Nanobody variants against a Pseudomonas Fis family transcriptional regulator

The target was a Fis family transcriptional regulator from Pseudomonas.

Target sequence: MPPGKRELARIERRLMTTLTEACETAKGEIEGFTWLTHAADLNALAETLNVIWVFETQADRKRALVNAKARIFELTALALNEANIDLIPSNLNVRFDSEEECQRTHGGDWNTRLTQSRVSKGG

Starting nanobody, numbered sequentially along the chain: QVQLQESGGGLVQAGGSLRLSCAASGRTFSSLTMGWYRQAPGKEREFVATISPSGFTYYADSVKGRFTISRDNAKNTVYLQMNSLKPEDTAVYYCAASTGTPGTYVGGGEGFYNYWGQGTQVTVSS

Here is the predicted structure of the unmutated complex.
């Protein structure tokens, strides 16, 4: 049975809490990491949840993809599990981005960049 | 377009309390993520607190337990209740807002906020 509106709001508030904890942990562990956010349709959470991890520079992002990817996936998965969001790890949608690239392409405007990144280009 | 106006700053003795207000105009307030930042003389602007449209709140460690962010959607206003004030809380306090993005800001990124107020001075005397 699908969850009601009140239950969905409770789930989102728990997720915000657990992702915030993951963010603070990662700021202490991962060089160049600055912040994260999520995007989801709460009515289709398992299919639409993205967690975007943002780094200061593209070099920081690339280093994390080599040296910290497994840890980032682990922290993200733990946060989802603590929020009672049951996803298989292979279905976990984690994106890596940077302030540097946002500045280059969108002048630092994350609202525009995050909205455009939700619209896939063909191919 | 969102315009933000802070008020409620002033001089207060250490241990005292103050409530800041930030009135928003323009876009639908209930859909905005609102935040407070502060900047002391000679320092970088630092995060204080945030509140999402759904009511999720998050605080910097330095203010947790002393400050409370809240919102009144009927008045298009966000508040920062500041209790147990310390001289190190002396700063210009800025209201900030972000539009249109699902999800919520978590951790350190001023770039998430597109609109900023002019600031209100808070001075805490010892």
């Amino acid at each position: 049975m699908p969850p009601g509106k009140r239950e969905l709001a409770r789930i989102e508030r728990r997720l915000m809490t657990t992702l915030t904890e993951a963010c603070e942990t990662a700021k202490g562990e991962i060089e160049g990491f600055t912040w994260l956010t999520h995007a989801a349709d709460l009515n289709a959470l398992a299919e639409t949840l993205n967690v975007i991890w943002v780094f200061e520079t593209q070099a920081d992002r690339k280093r994390a993809l080599v040296n910290a990817k497994a840890r980032i996936f682990e922290l993200t998965a733990l946060a989802l599990n603590e929020a009672n969001i049951d996803l298989i790890p292979s279905n976990l949608n984690v994106r890596f981005d940077s302030e540097e690239e946002c500045q280059r392409t969108h002048g630092g405007d994350w609202n525009t960049r995050l909205t455009q990144s939700r619209v896939s280009k063909g191919g | 377009q969102v315009q933000l106006q802070e008020s409620g700053g002033g001089l207060v003795q250490a241990g005292g309390s103050l409530r800041l207000s930030c009135a928003a105009s323009g876009r639908t307030f209930s859909s905005l993520t609102m935040g407070w930042y502060r900047q002391a003389p000679g320092k970088e602007r630092e995060f204080v607190a945030t509140i999402s449209p759904s009511g999720f709140t998050y605080y910097a460690d330095s203010v947790k337990g002393r400050f409370t962010i809240s919102r009144d959607n009927a008045k298009n206003t966000v508040y920062l209740q500041m209790n147990s004030l310390k001289p190190e809380d002396t700063a210009v306090y800025y209201c900030a807002a972000s539009t249109g993005t699902p999800g919520t800001y978590v951790g350190g990124g001023e770039g998430f906020y597109n609109y900023w107020g002019q600031g209100t001075q808070v001075t805490v005397s010892s």

Every structure and binding outcome below was a prediction, with no measured affinity behind it.

The first variant changed the binder's G to H at position 109, in CDR3, and computed binding went up sharply. Glycine had only grazed target W35. Histidine lay against target W35, E99 and W110 and hydrogen bonded to E99, so its polar ring probably suited a patch that combined aromatic faces with an acid. This variant became the running best.

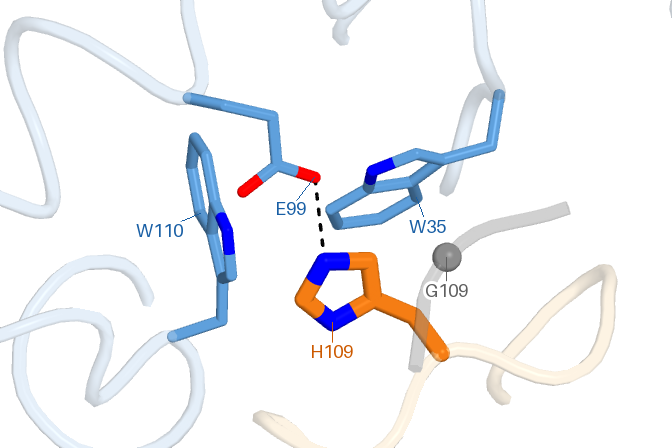
G to H at position 109, with the old side chain in gray, the new one in orange and target W35, E99 and W110 in blue. Dashes in these pictures mark polar contacts in a single prediction; the text follows the consensus of the predictions, so the two can differ.

S to R at position 54, in CDR2, was predicted to be strongly deleterious. Serine had rested on target A9 and made a backbone hydrogen bond to target R13. Arginine formed a salt bridge with target E12 instead, but the binder lost packing on target T17 and hydrogen bonds to target E24 and N111. Accommodating the long side chain may have shifted the binder. The edit was dropped.

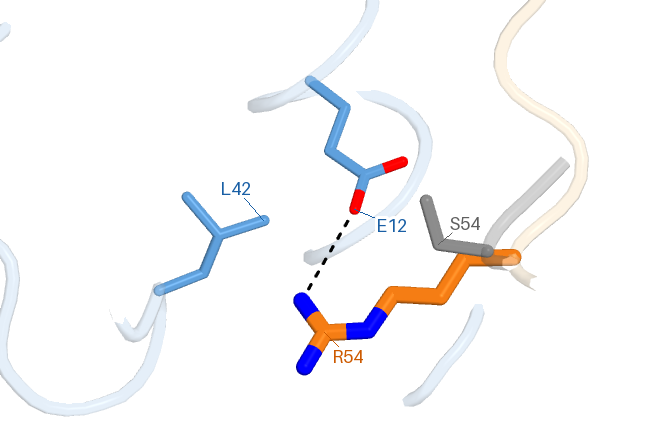
S to R at position 54 near target E12 and L42, with the old binder laid onto the new pose.

The next variant paired G to P at position 55 with Y to V at position 58, and the predicted effect was strongly negative. In CDR2, the glycine had brushed target R13, while the tyrosine had covered target T20 and hydrogen bonded to target E24. The variant could not be placed reliably on the target and was set aside. A constrained backbone, the missing tyrosine or both could have been responsible.

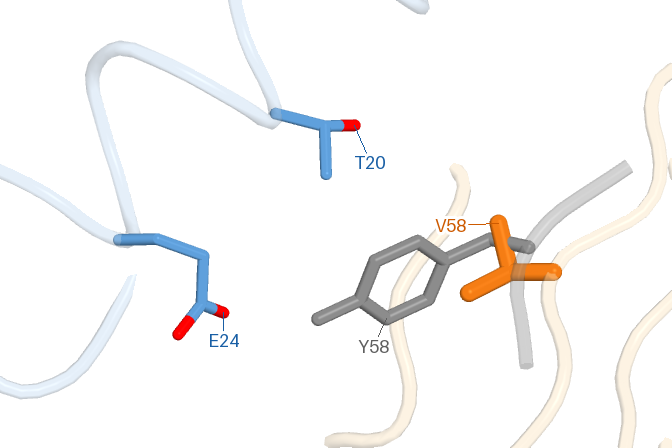
Y to V at position 58, with target T20 and E24.

With Y to R at position 58 alone, computed binding went down. Arginine might have been expected to pair with the acidic target E24, yet it only skimmed that residue and target T20. Tyrosine's ring and hydroxyl apparently fitted this helix surface better than a flexible charged chain, and tyrosine stayed.

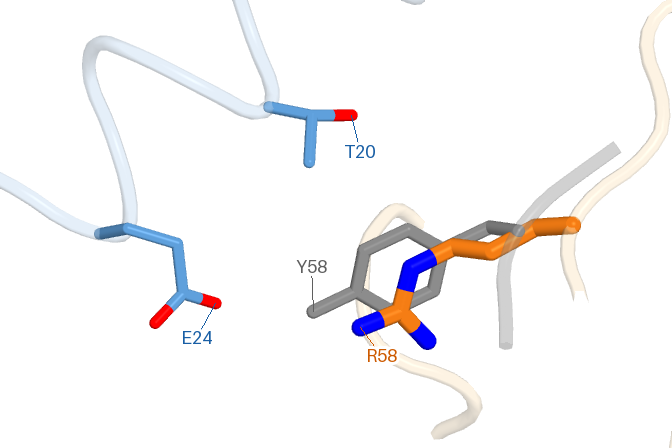
Y to R at position 58, beside target T20 and E24.

P to I at position 102, in CDR3, was predicted to be neutral. Proline had touched target A39, L114 and R118. Isoleucine kept only L114, while binder V106 gained a contact with target C23. These changes may have offset each other, and the running best was unchanged.

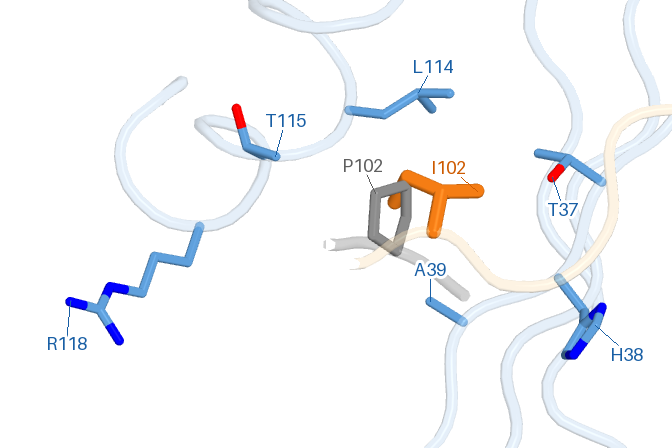
P to I at position 102, with target residues including A39, L114 and R118.

Combining S to L at position 98 with H to L at position 109 sent computed binding far down. Both CDR3 residues had made hydrogen bonds, the serine to target N111 and the histidine to target E99, which leucine side chains cannot do. No dependable model of the complex emerged, and the loss could not be divided between the edits. Neither was kept.

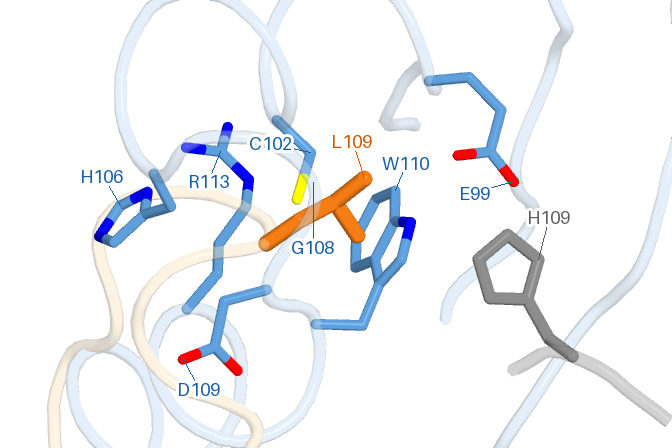
H to L at position 109 near target E99, W110 and R113, with the variant laid onto the earlier design's pose.

P to S at position 102 left computed binding about level. Where proline had sat against target A39, L114 and R118, serine made only faint contact with target H38, A39 and L114. This suggested that the proline's packing contributed little, although the running best retained it.

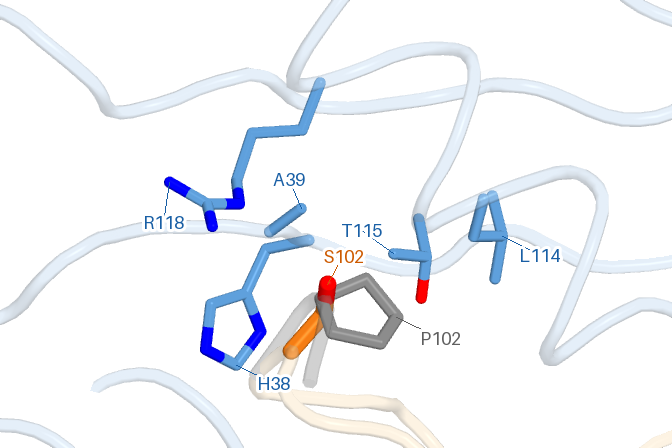
P to S at position 102, with target H38, A39, L114 and R118.

For S to Y at position 52 together with Y to N at position 58, the predicted effect was large and negative. The new tyrosine leaned on target M16 as serine had, and binder Y105 gained contact with target T20. Asparagine, however, held no stable contact, giving up those with target T20 and E24. That loss was a plausible cause, but added bulk at position 52 could also have mattered. Both CDR2 edits were discarded.

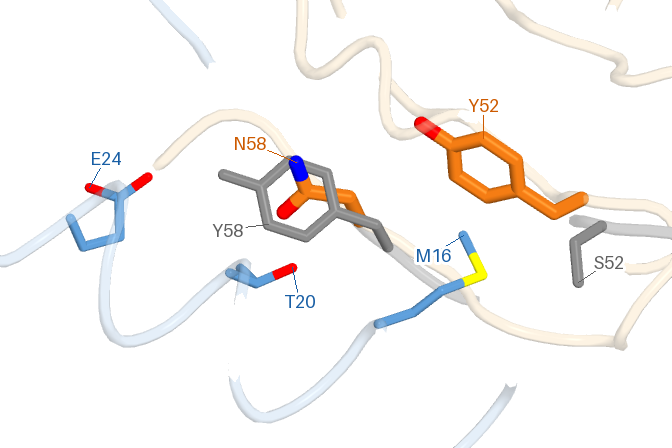
S to Y at position 52 and Y to N at position 58, with target M16, T20 and E24.

S to D at position 98 was predicted to be highly deleterious. Aspartate kept serine's hydrogen bond to target N111, and the binder even added contacts with target T37 and W110, so the contacts did not explain the result. One possibility was the cost of stripping water from a charged group at the interface. Serine remained.

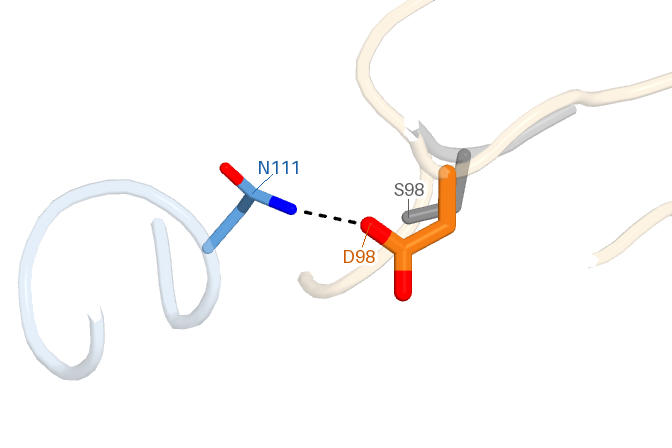
S to D at position 98, with target N111.

G to Y at position 55 and P to N at position 102 together had a neutral predicted effect. Tyrosine, like glycine, hardly reached target R13. Asparagine exchanged proline's packing for glancing contacts with target H38, A39, A40 and R118. Neither new side chain seemed to engage the target much, and the running best stood.

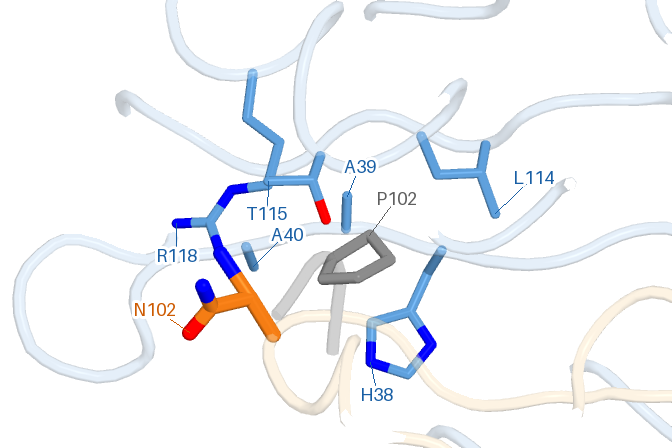
P to N at position 102, with target H38, A39, A40 and R118.

Computed binding fell steeply with F to Q at position 56. The CDR2 phenylalanine had lain across target M16 and T17, whereas the glutamine variant had no trustworthy placement. Methionine packs well with aromatic rings, and a polar amide was probably a poor substitute on this helix face. Phenylalanine was retained.

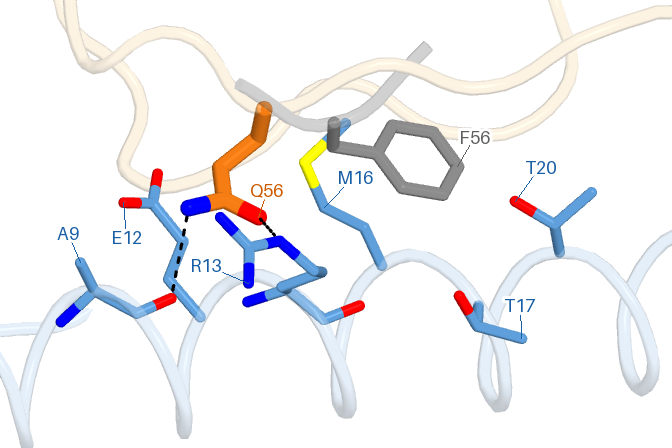
F to Q at position 56, with target residues including R13, M16 and T17.

G to L at position 100, made with P to G at position 102, was predicted to be strongly beneficial. At position 100, glycine had scarcely met target N111 and T115, while leucine settled against target N111 and L114. The new glycine at position 102 gave up proline's packing and just brushed target T37 and H38. Further along CDR3, binder G103 gained a backbone hydrogen bond to target T37, and binder Y105 gained packing on target M16 and L19. Added hydrophobic surface and a freer loop may both have helped, but neither edit was tested alone. Both entered the running best.

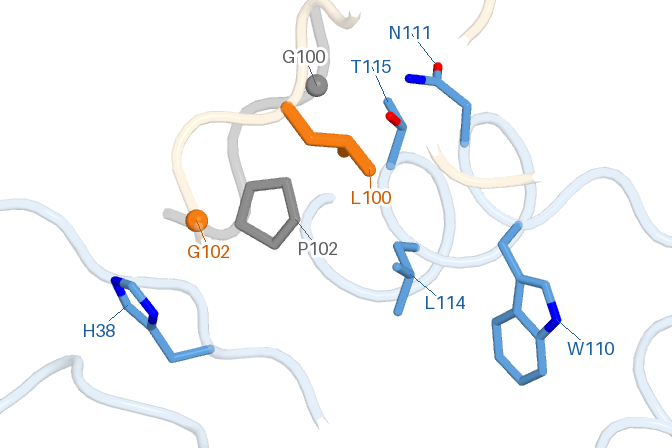
G to L at position 100 and P to G at position 102 near target H38, N111 and L114, with the old binder laid onto the new pose.

On that background, S to E at position 54 had a negative predicted effect. Glutamate preserved serine's contacts with target A9 and R13 but brought its charge close to target E12, where repulsion was likely. Binder Y105 also lost target M16, L19 and H38, despite new binder contacts with target W35 and T115. Since arginine had also fared poorly, the position seemed to prefer something small and uncharged, and serine stayed.

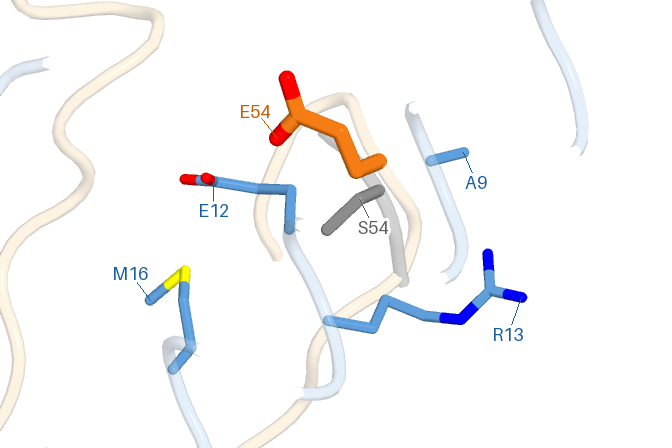
S to E at position 54, with target A9, E12, R13 and M16.

T to E at position 101, in CDR3, lowered computed binding. Threonine had lightly touched target E12, while glutamate made a backbone hydrogen bond to target R118. The loop gained some contacts, but binder L100, G103 and Y105 lost theirs with target N111, T37 and M16, respectively. An acid may have been unwelcome near target E12, and the edit was not carried forward.

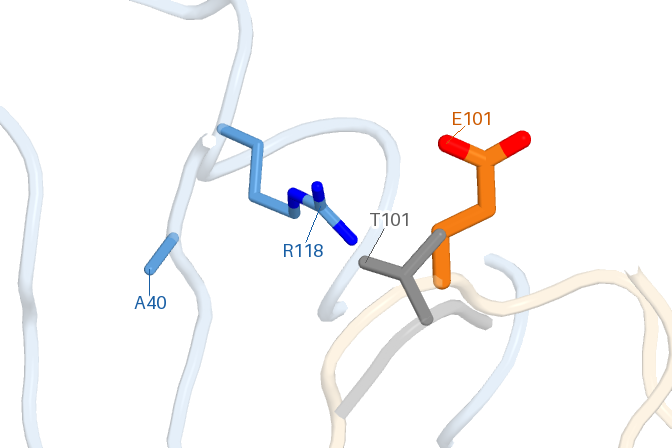
T to E at position 101, with target A40 and R118.

T to R at position 101 raised computed binding. In place of threonine's marginal contact, arginine formed a salt bridge with target E12 and lay along target L42, while binder T104 gained packing on target W35. Arginine probably served both neighbors, offering a positive tip to the acid and a hydrocarbon stem to the leucine. This variant became the running best.

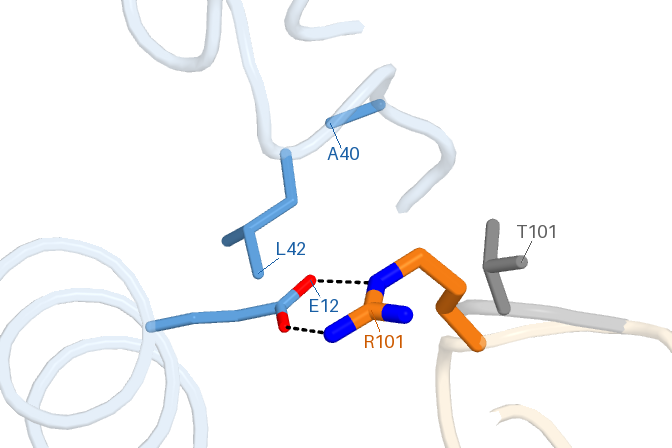
T to R at position 101, with target E12, A40 and L42.

Y to F at position 105 plus V to P at position 106 was predicted to be neutral. Tyrosine had nestled among target M16, L19, T20, C23, L36 and T37 and hydrogen bonded to target H38, whereas phenylalanine only grazed target W35 and L36. Proline traded valine's contacts with target C23, E24 and K27 for target W35, and binder R101 lost target L42. The contacts did not explain why so much rearrangement cost so little. The pair was not adopted.

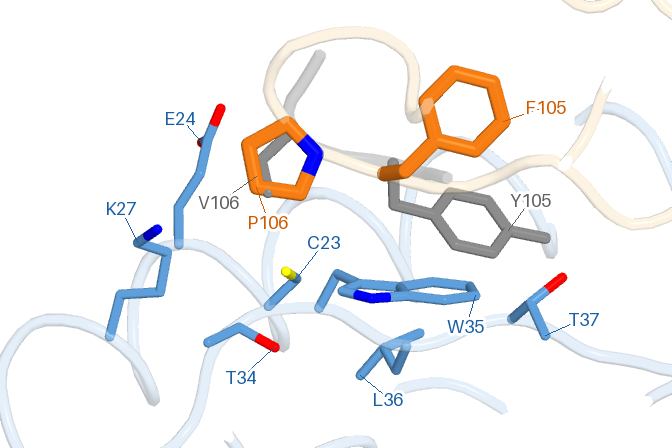
Y to F at position 105 and V to P at position 106, with target C23, E24, K27, W35 and L36.

R to H at position 101 was predicted to be deleterious. Histidine still touched target L42 and hydrogen bonded to target E12 and the backbone of target A40, and binder T99 gained a hydrogen bond to target N111. The salt bridge was gone, however, suggesting that a mostly uncharged ring could not replace arginine's charge. Arginine was kept.

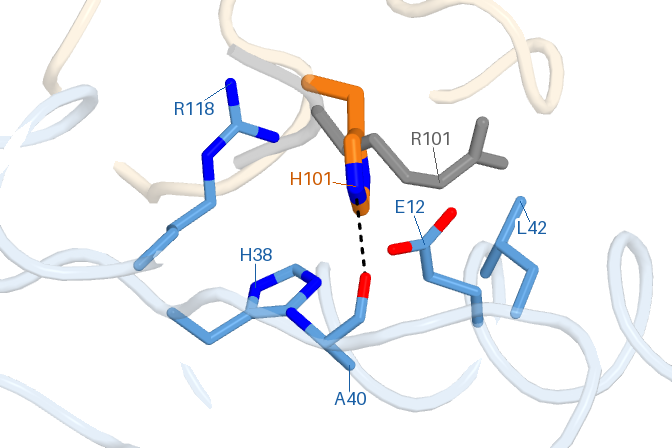
R to H at position 101, with target E12, A40 and L42.

The overall best design carried G to L at position 100, T to R at position 101, P to G at position 102 and G to H at position 109. Its computed binding was far above that of the start, and its interface was modelled with confidence.

Its sequence was: QVQLQESGGGLVQAGGSLRLSCAASGRTFSSLTMGWYRQAPGKEREFVATISPSGFTYYADSVKGRFTISRDNAKNTVYLQMNSLKPEDTAVYYCAASTLRGGTYVGGHEGFYNYWGQGTQVTVSS

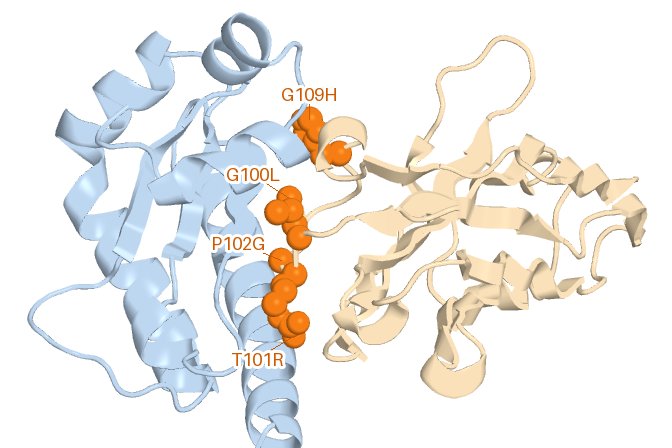
The whole final complex, with the target in pale blue, the binder in pale orange and side chains that differ from the start as orange spheres.

Overall, the predictions favored a CDR3 with histidine at position 109 against target W35, E99 and W110, a positive arginine at position 101 reaching target E12, and a small, neutral serine at position 98 bonding to target N111. They also favored hydrophobic leucine at position 100 against target L114, together with glycine at the otherwise tolerant position 102. Binder Y105 and V106 made broad contacts, but could be replaced together at little predicted cost.

In CDR2, the predictions favored a small serine at position 54, an aromatic ring at position 56 over target M16 and T17, and tyrosine at position 58 on target T20. They disfavored long charged side chains at position 54, acids at positions 98 and 101, and loss of the rings at positions 56 and 58.